Mutations in a nanobody designed against UPF0235 protein GKB99_04750

The target was the archaeal UPF0235 protein GKB99_04750, or possibly one domain of it: MKVINVRVVTNAKKNDISEEMGQIKVHLKAQAVGGKANKALIELLAKFFNVKKSDVKIIRGERSREKTIEVDIGDDYTANAEKARTYRPDSKL

The starting nanobody, numbered sequentially rather than by an antibody scheme, was: QVQLQESGGGLVQAGGSLRLSCTVSGRTLSNGALGWFRQAAGKGREFVAAMYLRNGDTYHTDSVKGRFTISKDSAKNTMYLQMNSLKPEDTAVYYCAHSPIGGRPGFMALYDNWGQGTQVTVSS

This is the structural model for those sequences.
């Protein structure tokens, strides 16, 4: 299990994951309406960590911009590490 | 339980070299990333360099590229940071850390095991 804290910004120009000063910030194009943002967040994080959507859960802050996320990586730890390796970082590395 | 211990810090004049070590104990790490971060007095902790453990790929922040080299001795379960052409701006506490996922190697929040740190001081 991996637990991360994220700050979500909705109605963004692009879907993106970045980090500043140890905080993971997620920009989502989706609006904070009808659970759309939370679904988009789960999809983006699942892709980023190369896990199934069911392996990504919002465990705290479901209605807050600051959320606690649980990621289940125990079943396929090696495959997740390899996928993360091939995800090329941008200029902020 | 993974434990990380840095060593090799000290005082060195500008233009000099140091080699830092990060010894891993508790279990053998074969996946994810081992990284070096540093924190200068009064500043936030910043990424320096990392190595993905499965394939040995390395990444360096721009300010140390060409001067610092990250390497690993798997037999000793130790990662190294060779720091050459040191500048006063490199003065900081240096930390090694492990991330089980890797993600982006500069993402500090993905690292969940940290060493105690070793001071590197570069004098003019």
């Amino acid at each position: 299990m991996k637990v991360i804290n994220v700050r979500v910004v909705t109605n963004a120009k692009k879907n993106d994951i970045s980090e500043e000063m140890g905080q993971i910030k997620v920009h989502l194009k989706a609006q904070a309406v009808g659970g759309k943002a939370n679904k988009a967040l789960i999809e983006l994080l699942a892709k980023f960590f190369n896990v199934k959507k069911s392996d990504v859960k919002i465990i705290r802050g479901e209605r807050s911009r600051e959320k606690t996320i649980e990621v289940d990586i125990g079943d396929d730890y090696t495959a997740n590490a390899e996928k993360a390796r091939t995800y090329r970082p941008d200029s902020k590395l | 339980q993974v434990q990380l211990q840095e060593s090799g810090g000290g005082l060195v004049q500008a233009g000099g070299s140091l080699r830092l070590s990060c010894t891993v104990s508790g279990r053998t790490l074969s996946n994810g990333a081992l990284g070096w971060f540093r924190q200068a007095a009064g500043k936030g902790r910043e990424f320096v360099a990392a190595m993905y453990l499965r394939n040995g790929d390395t990444y360096h922040t721009d300010s140390v590229k060409g001067r610092f080299t990250i390497s690993k001795d798997s037999a000793k379960n130790t990662m190294y940071l060779q720091m050459n052409s040191l500048k006063p701006e490199d003065t900081a506490v240096y930390y090694c850390a492990h991330s089980p996922i890797g993600g982006r190697p500069g993402f500090m929040a993905l690292y969940d095991n940290w060493g105690q740190g070793t001071q590197v001081t570069v004098s003019s």

No binding was measured, and every structure and outcome described here was a computed prediction.

The variant carrying N31D in CDR1 and G106I in CDR3 was predicted to keep about the affinity of the starting design, which remained the reference. Binder N31 had rested against target Y77, whereas the aspartate found no lasting partner. Binder G106 had only grazed target E19 and L93, and the larger isoleucine packed against L93. As the pose shifted, binder F107 reached target I24, while binder P100 lost its backbone hydrogen bond to target Y77. These gains and losses may have cancelled.

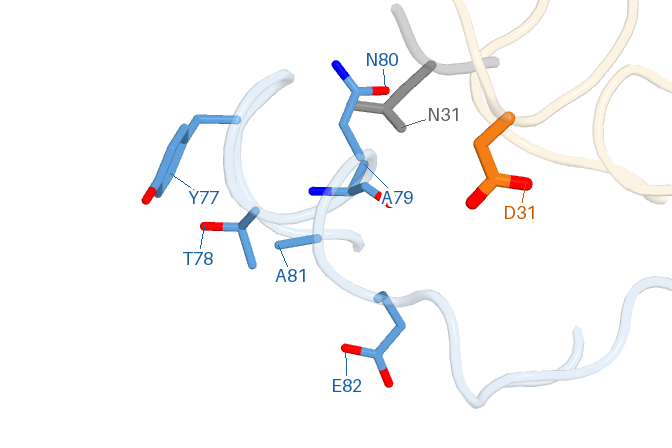
N31D near target residues Y77 to E82, with the old side chain in gray, the new one in orange and the target residues in blue. Dashes in these pictures mark polar contacts in a single prediction; a bond that most other predictions lack is treated as absent in the text.

The CDR3 mutant F107I was expected to bind less avidly than the reference and was discarded. The phenylalanine had lain across target strand residues I17, S18 and E19 and helix residue F48. The mutant could not be placed reliably on the target, suggesting that a smaller, branched side chain could not cover this surface as the flat ring had.

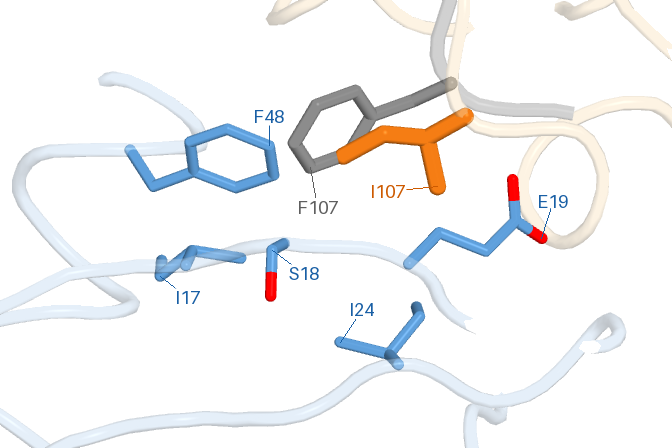
F107I with target I17, S18, E19, I24 and F48.

Once L29S in CDR1 and I101V in CDR3 were introduced, the nanobody became a tighter binder in the prediction, and this variant became the reference. Binder position 29 had no steady contact before or after, and V101 packed against target K2, F49 and I73 just as the isoleucine had. The pose shifted, however, and target K2 gained a backbone hydrogen bond from binder A109 and packing from binder D112. The shorter valine may have let the loop settle differently, but neither mutation was tested alone.

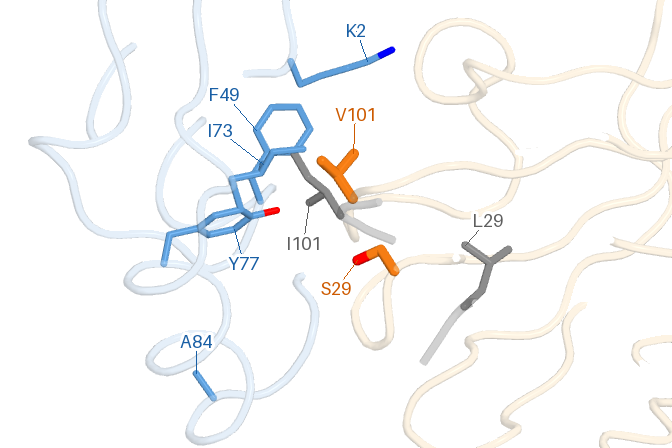
I101V and L29S with target K2, F49, I73, Y77 and A84.

Together, D57P in CDR2 and L110G in CDR3 greatly decreased the computed affinity and were rejected. In the reference, binder D57 formed a salt bridge with target R88, while binder L110 packed against target F48 and F49 and made a backbone hydrogen bond to K2. No dependable complex emerged for the variant. Proline removed a charge and glycine a hydrophobic side chain, so either loss could have been responsible.

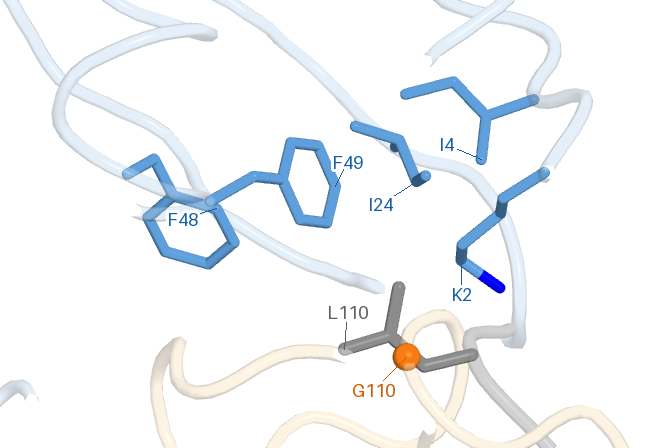
L110G with target K2, I4, I24, F48 and F49.

As for Y52W in CDR2 with A109K in CDR3, the binder ended up with worse predicted binding, and the reference stood. Binder Y52 had contacted target T86, and binder A109 had sat against target I24 while making backbone hydrogen bonds to K2 and E19. The variant's position on the target was uncertain. A long, charged lysine may have fitted poorly where the chains approached so closely, although the bulkier tryptophan could also have contributed.

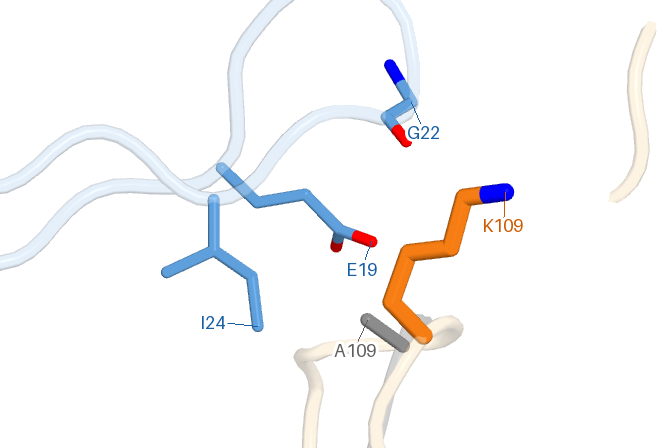
A109K with target E19, G22 and I24.

Incorporating V101L in CDR3 left the modelled affinity essentially unaltered, so valine was retained. Leucine kept the contacts with target K2, F49 and I73 and extended to V71, and binder P100 came to rest against target K2. In exchange, binder L110 lost its backbone hydrogen bond to target K2 and its packing with F48. The site seemed to accept a larger aliphatic residue without net benefit.

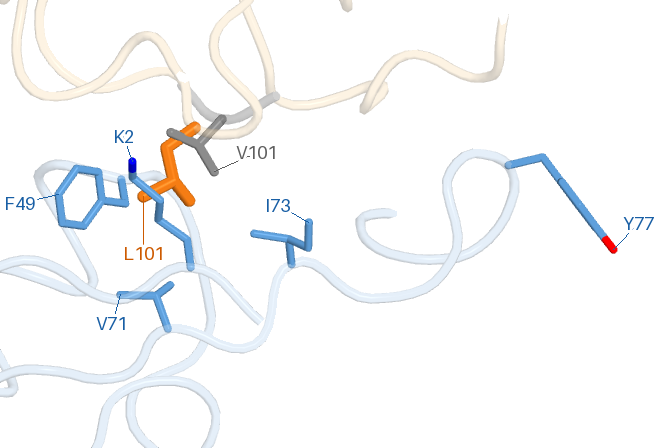
V101L with target K2, F49, V71, I73 and Y77.

The M108I variant, altered in CDR3, gained predicted affinity and became the reference. Methionine had contributed only a backbone hydrogen bond to target E19; isoleucine preserved that bond and also packed against E19, although binder L110 lost contact with target F48. Side chains branched at the beta carbon favor an extended backbone, which may have suited a segment lying against a target strand.

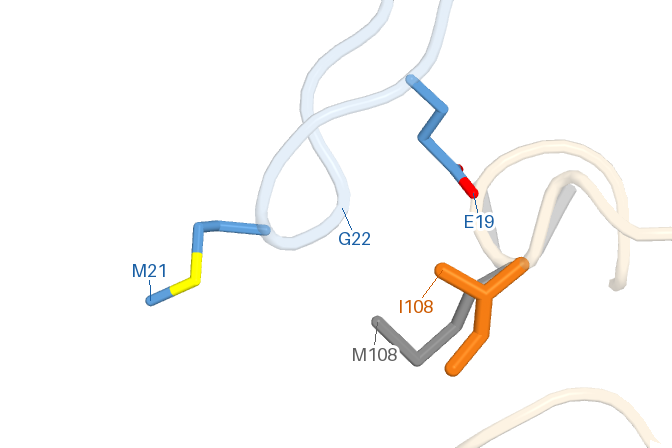
M108I with target E19, M21 and G22.

The CDR3 mutant P100D was predicted to bind less avidly than the reference and was not kept. Proline had packed against target K2, but the aspartate merely brushed I73 and formed no salt bridge with the lysine. In the shifted pose, binder D112 also stopped packing against target K2, while binder L110 regained target F48. The rigid proline ring may have helped to hold the loop around K2.

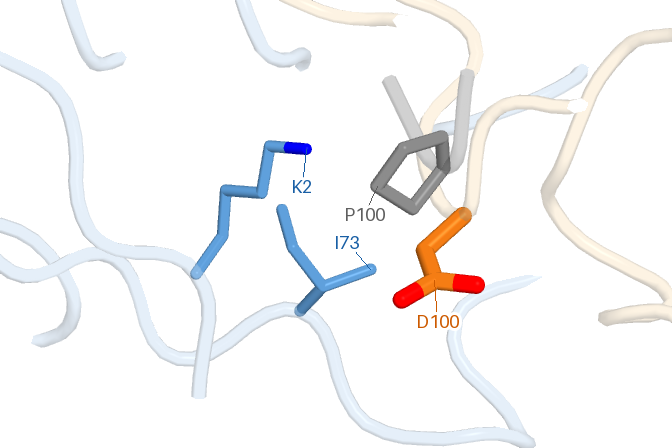
P100D with target K2 and I73.

With A109P introduced into CDR3, the nanobody was modelled as a far weaker binder, and the mutation was dropped. Alanine had provided backbone hydrogen bonds to target K2 and E19 along with packing against I24, whereas the proline variant had no convincing bound arrangement. Proline lacks an amide hydrogen and restricts the main chain, so it probably disrupted this backbone pairing.

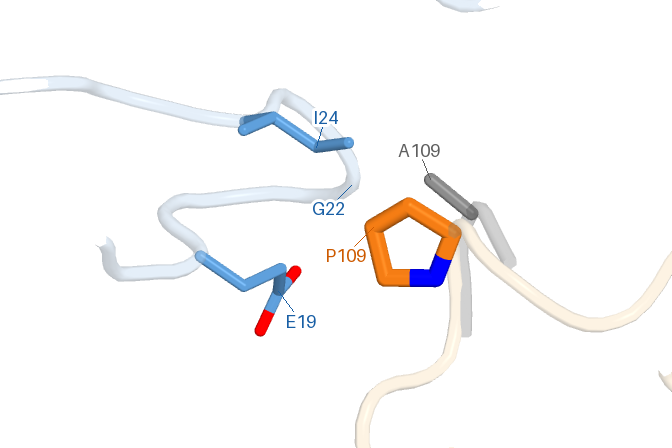
A109P with target E19, G22 and I24.

Within CDR3, the combination of F107L and L110Y sharply decreased the predicted affinity, leaving the reference unchanged. Binder F107 had spanned target I17, S18, E19, I24 and F48, and binder L110 had contacted target F49 and made a backbone hydrogen bond to K2. The variant could not be positioned with confidence. Leucine may have underfilled the first site, or the larger, more polar tyrosine may have crowded the second.

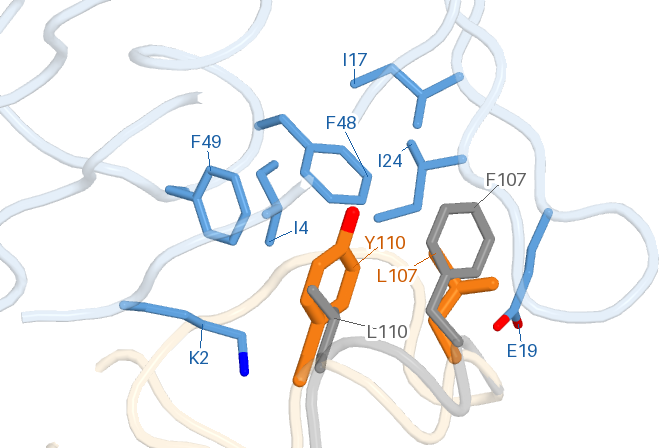
L110Y and F107L with target K2, I4, I17, E19, I24, F48 and F49.

Given N31R in CDR1 and R104D in CDR3, the nanobody ended up binding better in the prediction, and both mutations were carried forward. Binder N31 had hydrogen bonded to the backbone of target I73, whereas the arginine only skimmed V51 and I73. At binder position 104, aspartate kept the packing against target F48 but lost the arginine's hydrogen bond to the I17 backbone. The pose shifted, and the contacts did not explain the improvement.

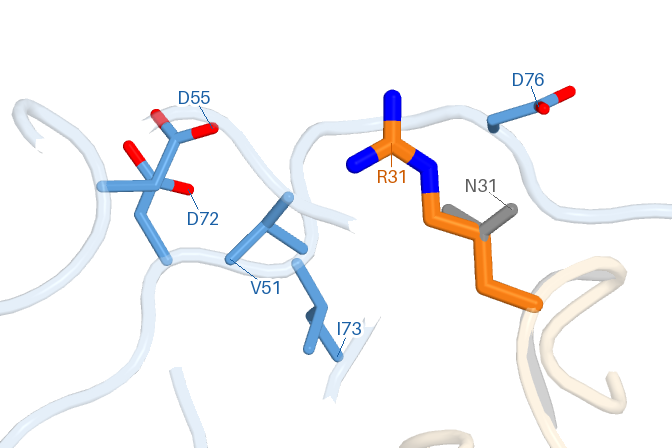
N31R with target V51, D55, D72, I73 and D76, the old binder being laid onto the new pose.

Incorporating L110I and D112E in CDR3 was predicted to reduce affinity severely, and neither was kept. Binder L110 had packed against target F49, while binder D112 had both packed against target K2 and formed a salt bridge with it. Although both mutations were conservative, no reliable pose was found. At least one of these positions therefore seemed to depend on exact shape or reach, beyond hydrophobicity or charge.

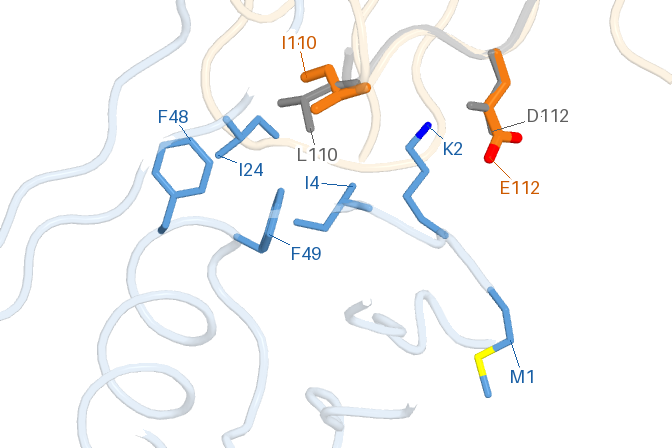
L110I and D112E laid onto the earlier design's pose, with target M1, K2, I4, I24, F48 and F49.

The variant with Y52K in CDR2 and G103T in CDR3 lost much of its computed affinity and was set aside. Neither residue at binder position 52 held a steady contact. Binder G103 had formed a main-chain hydrogen bond with the backbone of target F48, and threonine both bonded to that backbone and packed against the residue. The pose moved, however. Binder L110 gained a backbone hydrogen bond to target K2 and contact with F48, but binder A109 lost its bond to target K2 and binder F107 lost target I24. Making room for threonine may have displaced the loop, though an effect of the lysine could not be excluded.

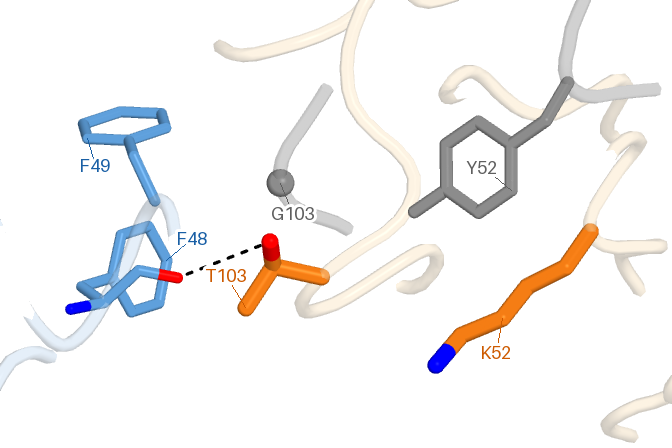
G103T and Y52K with target F48 and F49.

The CDR3 double mutant carrying G103V and F107S was expected to bind far less avidly than the reference, which was retained. Binder G103 had paired with the backbone of target F48, and binder F107 had covered target I17, S18, E19, I24 and F48. The mutant gave no trustworthy complex. Serine plausibly left that largely hydrophobic patch uncovered, while valine may have hindered the close approach that glycine allowed.

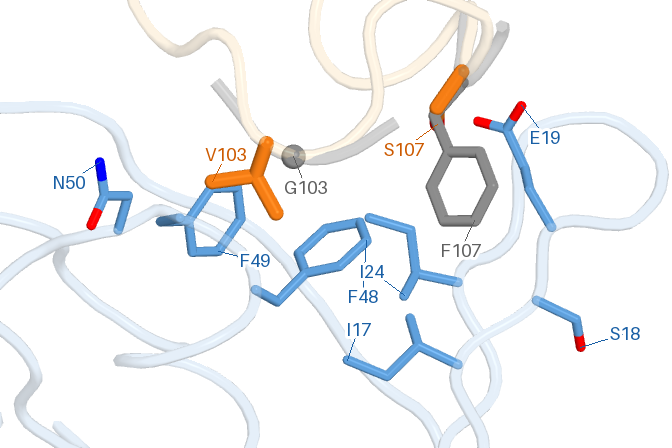
F107S and G103V laid onto the earlier design's pose, with target I17, S18, E19, I24, F48, F49 and N50.

Once Y52R in CDR2 and L110F in CDR3 were introduced, the nanobody became a much weaker predicted binder, and the variant was rejected. Binder position 52 still had no stable partner. Whereas binder L110 had touched only target F49, phenylalanine reached I4, I24, F48 and F49, but the pose shifted and binder F107 lost target I24. The new ring may have competed with F107 for space, so that broader contact came with a poorer fit.

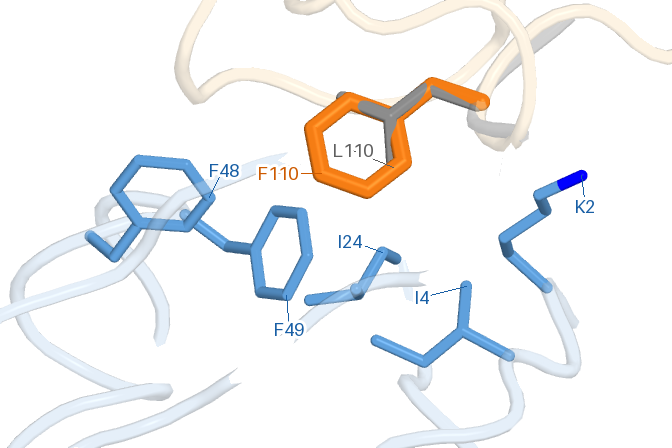
L110F with target K2, I4, I24, F48 and F49, the old binder being laid onto the new pose.

Pairing Y52R in CDR2 with G102Y in CDR3 increased the predicted affinity and produced a new reference. Binder R52 made only glancing contact with target T86 and Y87, where the tyrosine had made no steady contact. Binder G102 had scarcely reached target F48 and F49, but Y102 packed against F49 and N50, and in the adjusted pose binder L110 regained target F48. The added aromatic packing was the likelier source of the gain, although it was not isolated. Because Y52R was tolerated here, the preceding loss more probably arose from L110F.

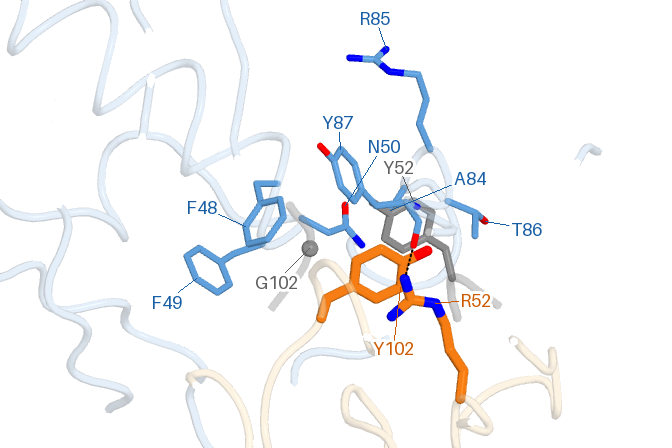
G102Y and Y52R with target F48, F49, N50 and A84 to Y87.

As for D57W in CDR2 with F107W in CDR3, the binder ended up with far worse modelled binding, and the reference stood. Binder W57 exchanged the salt bridge to target R88 for packing against E82, P89 and K92, while binder W107 met the same target residues as the phenylalanine. The pose shifted, bringing binder Y59 onto target Y87 and binder A109 onto target G22, but breaking the main-chain bond between binder G103 and target F48. The extra bulk apparently did not compensate for the lost polar interactions.

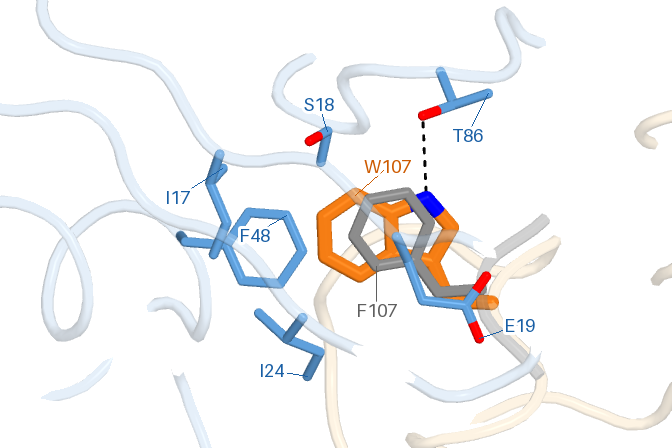
F107W with target I17, S18, E19, I24, F48 and T86.

Incorporating R31S in CDR1 and I108E in CDR3 reduced the computed affinity, and neither was adopted. In the reference, binder R31 packed against target I73 and hydrogen bonded to its backbone, whereas serine only grazed T78. Binder E108 kept the backbone hydrogen bond to target E19 but lost the packing, and it placed a negative charge beside that glutamate. Either mutation could have accounted for the decline.

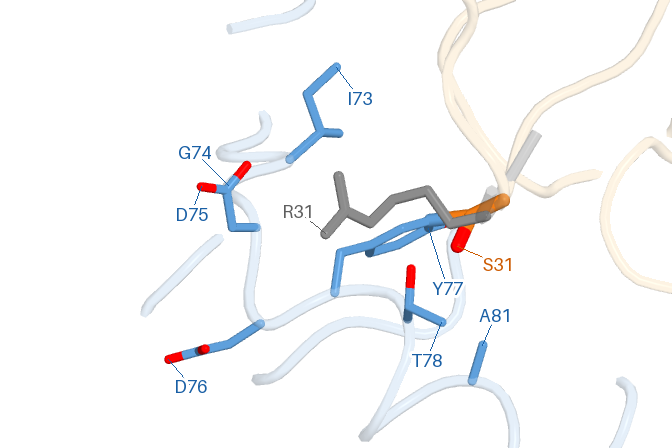
R31S with target I73 to T78 and A81.

The best design overall carried L29S, N31R, Y52R, I101V, G102Y, R104D and M108I. It was predicted to bind far better than the starting nanobody, with a confidently modelled interface, and its sequence was: QVQLQESGGGLVQAGGSLRLSCTVSGRTSSRGALGWFRQAAGKGREFVAAMRLRNGDTYHTDSVKGRFTISKDSAKNTMYLQMNSLKPEDTAVYYCAHSPVYGDPGFIALYDNWGQGTQVTVSS

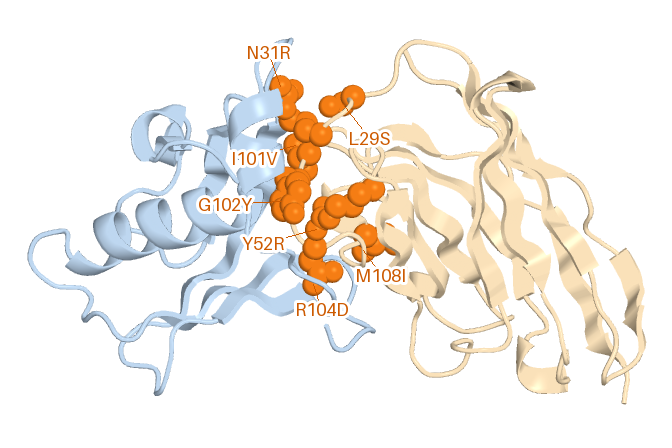
The final complex, with the target in pale blue, the binder in pale orange and the side chains that differ from the start as orange spheres.

The predictions favored a binder whose CDR3 covered target F48, F49 and I24 and made backbone hydrogen bonds to target K2, E19 and F48. In the binder, this meant phenylalanine at 107, a branched hydrophobic isoleucine at 108, a small alanine at 109 and leucine at 110, preceded by proline at 100, an aliphatic residue at 101, tyrosine at 102 and glycine at 103. Around this core, binder D112 and D57 formed salt bridges with target K2 and R88, respectively, binder Y59 also engaged R88, binder D104 lay against target F48 and P89, and binder R31 held target I73.

The clearest binder residues to avoid were proline at 109, isoleucine at 107 and aspartate at 100, each of which lowered predicted affinity on its own. Every other variant that replaced binder D57, G103, F107, A109, L110 or D112 also fared worse, although those mutations came in pairs. Overall, the predictions favored preserving the shape of this core and adding packing beside it, as at binder positions 102 and 108.